# Antibody Fv variants against a DUF3343 domain-containing protein from Actinomycetota

Target sequence: MNESNCYVILFDSTHQALSGEKALKEGGIKHAVINTPREFSVDCGISLRVEPHLKDDAVSALDAGGVMHAGVEPYRSRWK

Starting Fv, with heavy (HC) and light (LC) chains each numbered sequentially: VH: QVQLQESGPGLVKPSQTLSLTCTVSAYSISSRDLWNWIRQHPGKGLEWIGYIYSRGKTYYNPSLKSRVTISRDTSKNQFSLKLSSVTAADTAVYYCARLTYAGEDASWGQGTTLTVSS VL: DIQMTQSPSSLSASVGDRVTITCRASQNIYEFLAWYQQKPGKVPKPLIYSASSLQSGVPSRFSGSGSGTDFTLTISSLQPEDVATYFCHQLIMEPFTFGAGTKLELK

A model of the two together, with the target as the first chain:
């Protein structure tokens, strides 16, 4: 079993992804804006990366902000 | 290692439709990269025209949107630009380019000159 | 649309000089900025991606810095072959706009 070291929040559009970034920033949730990893099949090439312990807080912040997302996936990032 | 090559007529008359094709080798255009058209007017800067993304989604520069169509032929590993109703203002060098949102592994074709003249 | 303001529009420098070129975005583009070098009659050559990462094969005298709205391209010791026009390019939101360019010449 490959170990992940983060979660990637996927979106269907750049506007959704940037709205999500704003929601995480306003919620004080550490994150990064990244190119969507090539292994994920979504229409938006911009995604948000969060540390594992922040995953639930991040999803809650998106929900509270009314920001739709296309999934939250475990991932192994090389650039932490 | 990916290579892009533009091809097209070189000269078109005003009011005609410009049609350019970018042939991609050593890499699949079905990948999730952005397949762009960019132009540069004589002695001026670069203007982004638009792209086609995986699964065929397109985005166009609003300044050209009414006249631009970008399409692809995955069986030939090609993507194409059509620009309708051309005028002398469309005279430029046209480039095709593989880009990502961050700019990693950017690859450009060598460019092809289009002249609009009566 | 995100406007990219590049400065200076031109500059002259001597071989060995440290050269700094700046680019300012009209709104936050995070690190989604690339730098290109273009010599007369040639296609733009990628230099920097993600604001600070060097493209493969680019000499280490080139470096990029910045995030958000303010970005800098630096040539630590100018060489004769660095005479060119340099462009910045934002890659966060369509239309993917370019700076107007900085023409770098030798004294």
């Amino acid at each position: 079993m490959n170990e992940s070291n983060c979660y990637v929040i996927l979106f269907d559009s750049t506007h959704q992804a940037l709205s999500g970034e704003k929601a995480l920033k306003e919620g004080g949730i550490k994150h990064a804006v990244i190119n969507t990893p090539r292994e994920f099949s979504v229409d938006c090439g911009i995604s948000l990366r969060v540390e594992p312990h922040l995953k639930d807080d991040a999803v809650s912040a998106l929900d509270a902000g009314g920001v739709m997302h296309a999934g939250v996936e475990p991932y192994r990032s090389r650039w932490k | 290692q990916v290579q892009l090559q533009e091809s097209g007529p070189g000269l078109v008359k005003p009011s005609q439709t410009l049609s350019l094709t970018c042939t991609v080798s050593a890499y699949s255009i079905s990948s999730r990269d952005l397949w762009n058209w960019i132009r540069q007017h004589p002695g001026k800067g670069l203007e982004w025209i638009g792209y086609i993304y995986s699964r065929g989604k397109t985005y166009y520069n609003p300044s050209l949107k009414s006249r631009v169509t970008i399409s692809r032929d995955t069986s030939k590993n090609q993507f194409s630009l059509k620009l309708s109703s051309v005028t002398a203002a469309d005279t430029a060098v046209y480039y095709c380019a593989r880009l990502t949102y961050a700019g990693e592994d950017a690859s450009w074709g060598q460019g092809t000159t289009l002249t609009v003249s009566s | 649309d995100i406007q990219m303001t590049q400065s200076p529009s031109s500059l002259s420098a001597s071989v060995g000089d440290r050269v700094t070129i700046t680019c300012r975005a009209s709104q936050n583009i995070y690190e989604f900025l690339a730098w290109y070098q273009q010599k007369p009659g040639k296609v733009p050559k990628p230099l920097i991606y993600s604001a600070s990462s060097l493209q493969s094969g680019v000499p280490s005298r080139f470096s990029g810095s910045g995030s958000g709205t303010d970005f800098t391209l630096t040539i630590s010791s100018l060489q004769p072959e660095d005479v060119a026009t340099y462009f910045c390019h934002q890659l966060i939101m369509e239309p993917f706009t370019f700076g107007a360019g900085t023409k770098l010449e030798l004294k």

All structures and effects of sequence changes were computed by structure prediction, not measured.

## Variant 1: HC R32Y/R55I/K57R

These replacements were predicted to diminish binding. HC R32 in CDR-H1 had hydrogen-bonded to the backbone of target T36. In CDR-H2, HC R55 had formed a salt bridge with target D43, while HC K57 only grazed target D12. Isoleucine cannot form that bridge, a possible cost, but the variant could not be placed reliably on the target.

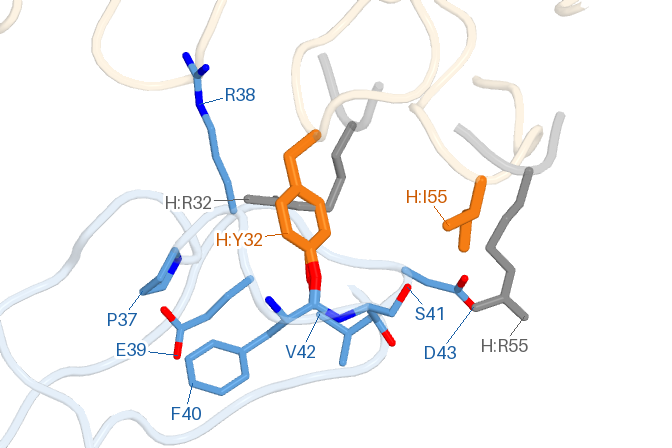
HC R32Y/R55I near target R38, F40 and D43, with old side chains gray, new ones orange and target residues blue. The close-ups each come from a single predicted structure, whose polar contacts are dashed; some don't hold up in repeat predictions, and the text doesn't count them.

## Variant 2: HC R32Q/Y101F, LC E94Q

Predicted binding was reduced relative to the start. Besides replacing HC R32, this variant removed the hydroxyl of HC Y101, a CDR-H3 residue lying against target G45 and I46. LC E94 in CDR-L3 had only brushed target T14. The pose was too uncertain to show which change mattered.

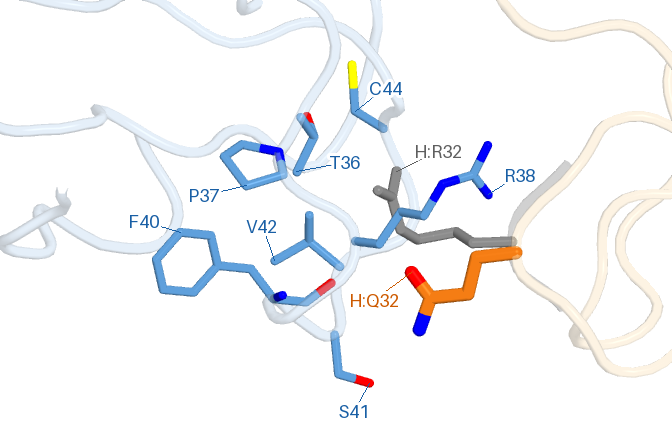
HC R32Q, overlaid on the earlier design's pose, near target T36, R38 and F40.

## Variant 3: HC S30T/R32G, LC F32Q

This set was expected to hurt binding. HC S30 had no stable contact, but glycine removed the HC R32 side chain, and glutamine replaced a CDR-L1 ring resting on target V33, I34 and I46. Lost packing may have contributed, though no dependable pose emerged.

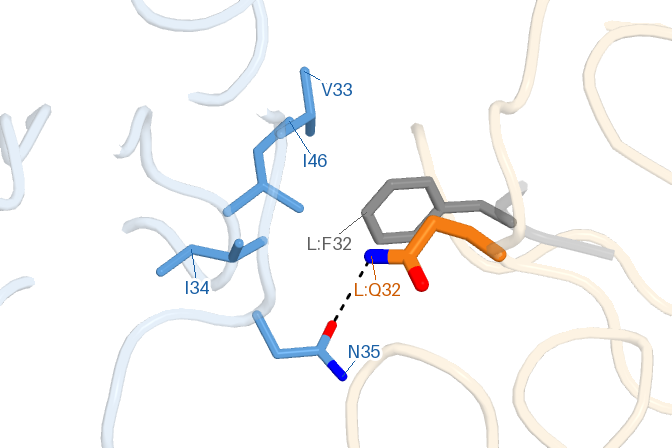
LC F32Q beside target V33, I34, N35 and I46.

## Variant 4: HC R32G/A102S, LC I92L

The Fv was predicted to bind worse than the start. HC A102 in CDR-H3 had skimmed target N35, and LC I92 in CDR-L3 had packed against target L18 and I46. Their replacements were milder than deleting an arginine side chain, but the uncertain pose left the cause unresolved.

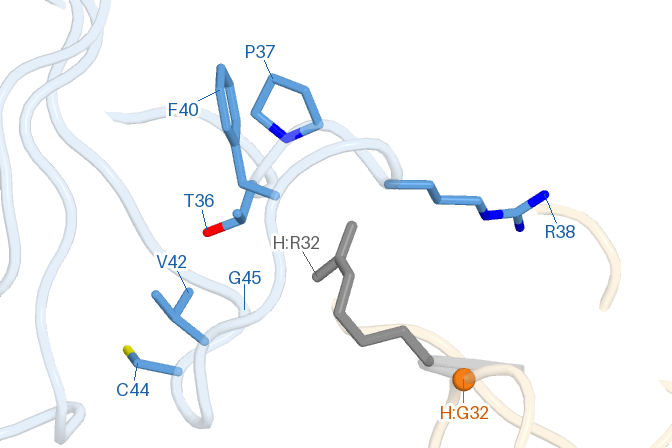
HC R32G near target T36, P37 and R38.

## Variant 5: HC Y53N, LC E31F/F32K

Predicted binding was greatly improved, making this the best design so far. LC E31 had made no lasting contact, whereas F31 covered the target strand at V33, I34 and N35. LC K32 gave up the old ring's contacts with target V33 and I34, but still met I46 and hydrogen-bonded to N35. CDR-L1 thus offered a ring for the nonpolar surface and a donor for the polar amide, a plausible source of the gain, although no replacement was tested alone.

In CDR-H2, HC N53 made less contact with target D43 than tyrosine had. The pose also shifted, moving HC R32 from target T36 to R38.

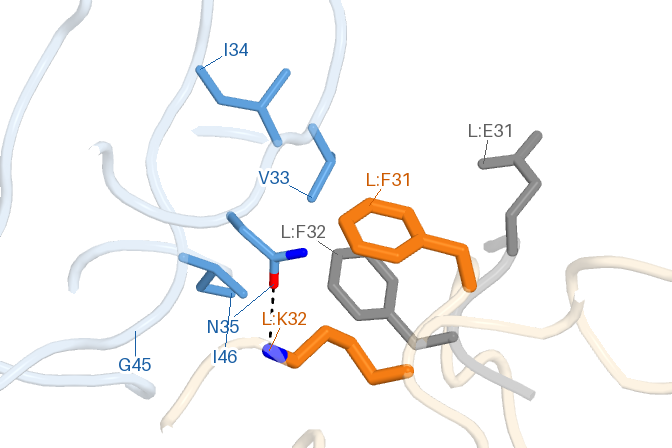
LC E31F/F32K along target V33, I34, N35 and I46.

## Variant 6: HC R32N

The predicted effect was positive, and the replacement was carried forward. HC R32 had hydrogen-bonded to the backbone of target R38 while placing two positive charges close together. Neutral asparagine kept that bond and added one to the backbone of target F40. It probably suited this loop by satisfying the backbone without the repulsion.

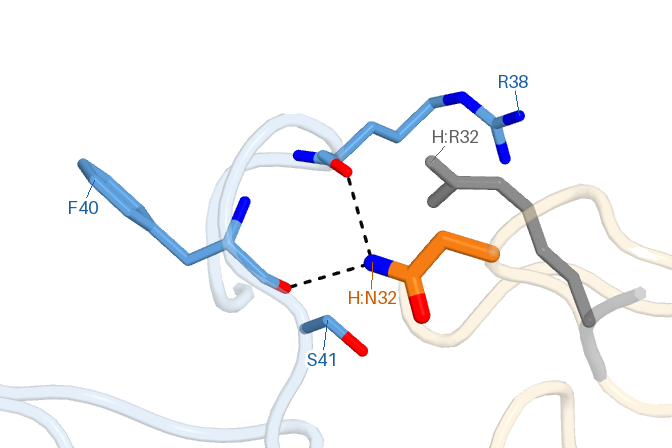
HC R32N beside target R38, F40 and S41.

## Variant 7: HC Y101W

Predicted binding was essentially unchanged, so tyrosine stayed. HC Y101 had lain against target C44 and G45, and the larger tryptophan also reached T36 and D43. The added contacts did not explain the flat result, which suggested that either ring was adequate.

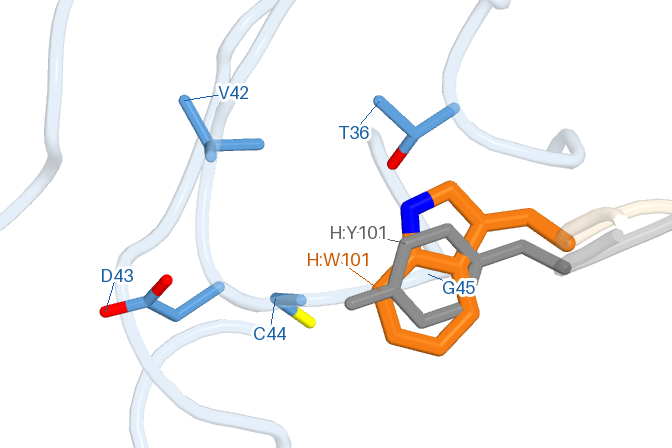
HC Y101W near target T36, D43, C44 and G45.

## Variant 8: HC N53E/R98K/T100S

This combination was predicted to diminish binding sharply. In the best design so far, HC N53 hydrogen-bonded to target D43; glutamate instead brought a negative charge up to that acid. In CDR-H3, HC K98 escaped the arginine's proximity to positive target R38, and HC S100 grazed R38 as threonine had. Repulsion at target D43 was the likeliest cause.

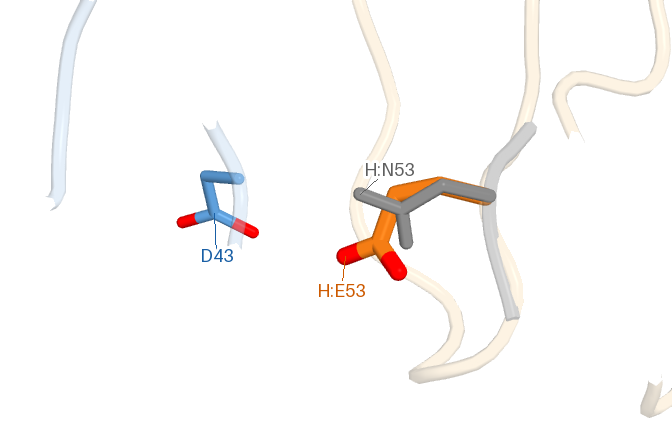
HC N53E next to target D43.

## Variant 9: HC N32S/Y59D/A102D

The variant was predicted to bind worse than the best design so far. The shorter HC S32 lost the backbone bonds to target R38 and F40, and HC D59 in CDR-H2 lost tyrosine's faint contact with target D43. HC D102 stayed against target N35 and, along with HC D105, formed salt bridges to target R38, but the bridge from HC D33 disappeared. The new charge pairs apparently did not make up for the losses.

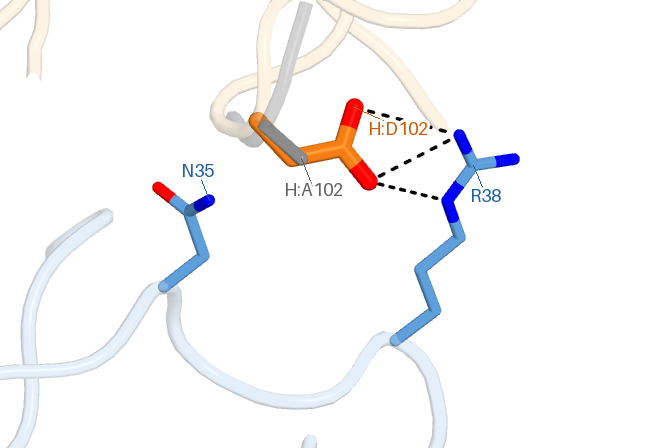
HC A102D with target N35 and R38.

## Variant 10: HC N53D

Aspartate was expected to hurt binding badly. It nearly matches asparagine in shape, but swapped the hydrogen bond to target D43 for a close approach of like charges. HC R55 also lost contact with target V42. This single replacement supported repulsion as the explanation for variant 8.

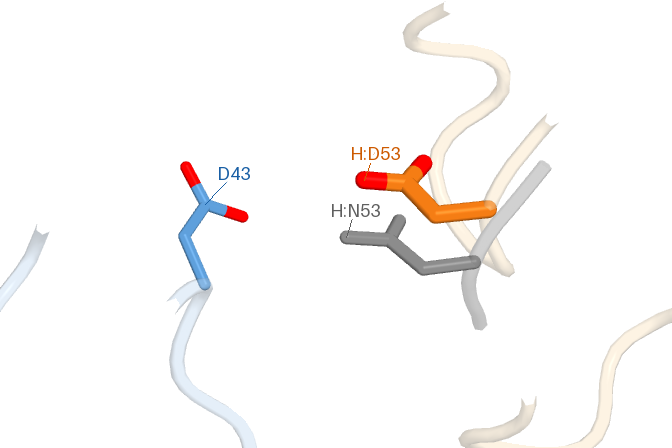
HC N53D facing target D43.

## Variant 11: LC K32R/S50N/I92E

The predicted effect was strongly negative. LC K32 and LC S50, in CDR-L2, had both hydrogen-bonded to target N35, while LC I92 packed against target I46. Larger donors may have fitted poorly, and glutamate is ill suited to a nonpolar neighbor, but there was no trustworthy pose to check either idea.

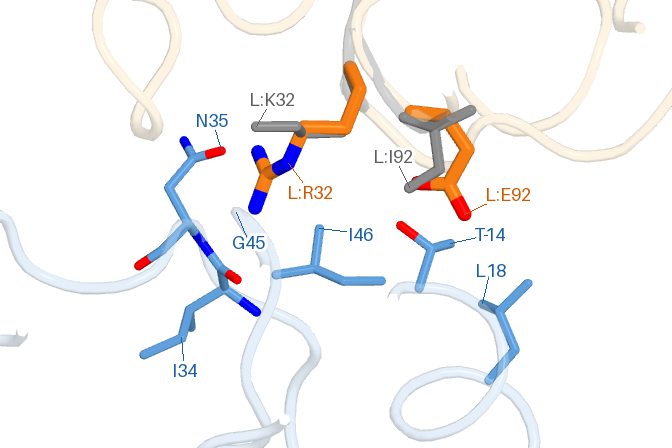
LC K32R/I92E, overlaid on the earlier design's pose, near target T14, N35 and I46.

## Variant 12: HC K57H/A102S, LC I92L

These replacements were predicted to boost binding, and all were kept. HC H57 exchanged lysine's salt bridge with target D43 for a hydrogen bond and packing, and HC Y59 gained a hydrogen bond to the same acid. HC S102 met target N35 as alanine had. LC L92 retained its backbone bond to target T14 and its contact with I46, while adding packing against T14. LC K32 also bonded to the backbone of target G45.

A closer fit around target D43 and T14 may explain the gain, though no single replacement could be credited. HC A102S and LC I92L had also appeared in variant 4, so their value may depend on the surrounding sequence.

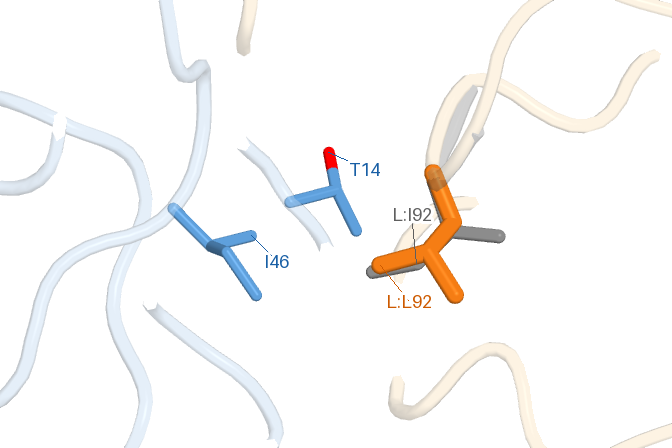
LC I92L beside target T14 and I46.

## Variant 13: HC Y59F, LC Y30V/L92K

Predicted binding was greatly reduced against the best design so far. HC F59 lacked the hydroxyl for bonding to target D43. LC Y30 in CDR-L1 had packed against target L18 and V33 and hydrogen-bonded to E21, a dual role that valine cannot fill. LC K92 introduced a charge where leucine had met target I46. Any of these could have mattered, and the pose was unreliable.

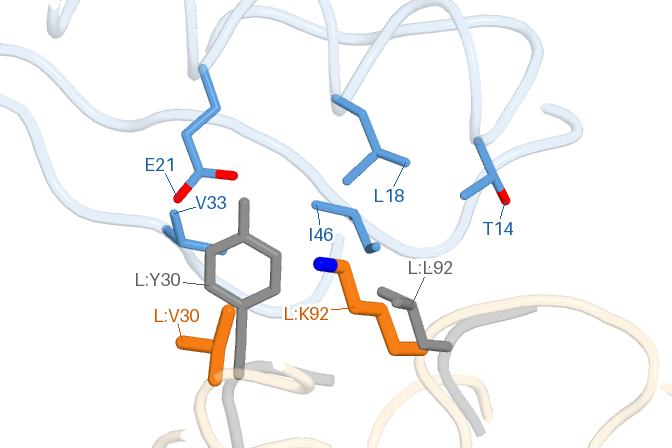
LC Y30V/L92K near target T14, L18, E21, V33 and I46.

## Variant 14: HC R55W, LC Y30P/S50D

This Fv was predicted to bind far worse. Tryptophan could not replace the salt bridge from HC R55 to target D43. Proline removed the ring and hydroxyl of LC Y30, and aspartate put a charge where LC S50 had bonded to target N35. With no credible pose, these remained possible causes only.

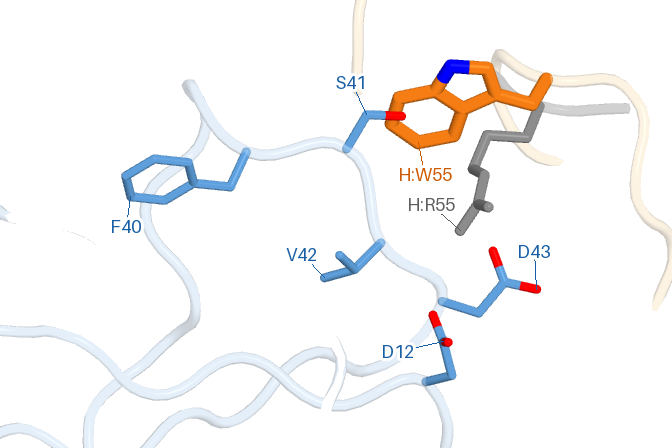
HC R55W, overlaid on the earlier design's pose, near target S41, V42 and D43.

## Variant 15: HC N53K

Lysine was expected to hurt binding. Despite its complementary charge, it formed no salt bridge with target D43 and bonded to that residue's backbone. The hydrogen bonds from HC Y59 to target D43 and from LC K32 to target G45 were lost. Together with the acidic replacements, this suggested that a short, neutral donor fitted best.

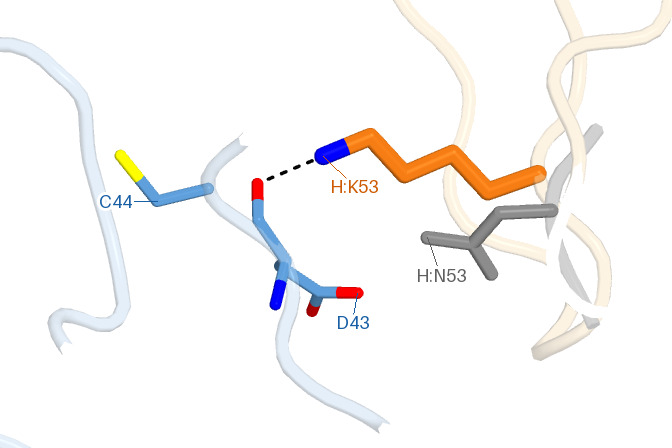
HC N53K beside target D43 and C44.

## Final design

Variant 12 was the best overall, carrying HC R32N/Y53N/K57H/A102S and LC E31F/F32K/I92L. It was predicted to bind far better than the start, with a confidently modelled interface.

Final sequence: VH: QVQLQESGPGLVKPSQTLSLTCTVSAYSISSNDLWNWIRQHPGKGLEWIGYINSRGHTYYNPSLKSRVTISRDTSKNQFSLKLSSVTAADTAVYYCARLTYSGEDASWGQGTTLTVSS VL: DIQMTQSPSSLSASVGDRVTITCRASQNIYFKLAWYQQKPGKVPKPLIYSASSLQSGVPSRFSGSGSGTDFTLTISSLQPEDVATYFCHQLLMEPFTFGAGTKLELK

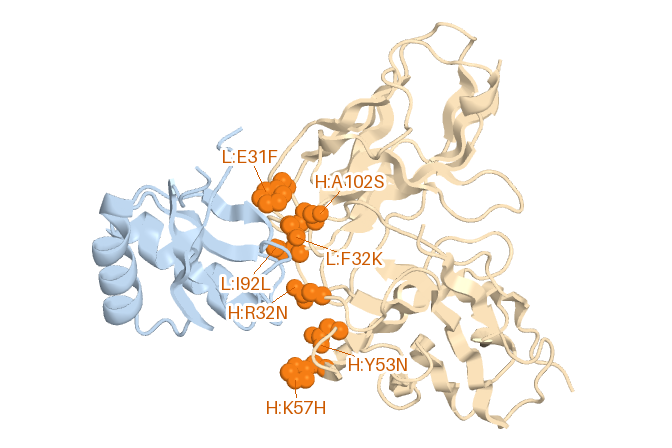
The final complex, with the target pale blue, the binder pale orange and side chains that differ from the start as orange spheres.

## What the predictions favored against this target

At target D43, the predictions favored hydrogen-bond donors at HC N53, H57 and Y59, with a salt bridge from HC R55. At the target's R38–F40 loop, they favored neutral HC N32 for the backbone, with HC Y27 and D33 engaging the R38 side chain. Target C44 and G45 accepted either tyrosine or tryptophan at HC 101.

On the light chain, the favored design set aromatic Y30 against target L18, E21 and V33, and aromatic F31 along the target's V33–N35 strand. LC K32 and S50 hydrogen-bonded to target N35, and nonpolar LC L92 covered target T14 and I46. Support for these choices came from combined replacements.

The clearest things to avoid were an acid or a lysine at HC 53 and an arginine at HC 32 crowding target R38. Less certainly, the predictions disfavored a charge at LC 92 and the loss of LC Y30 or HC R55.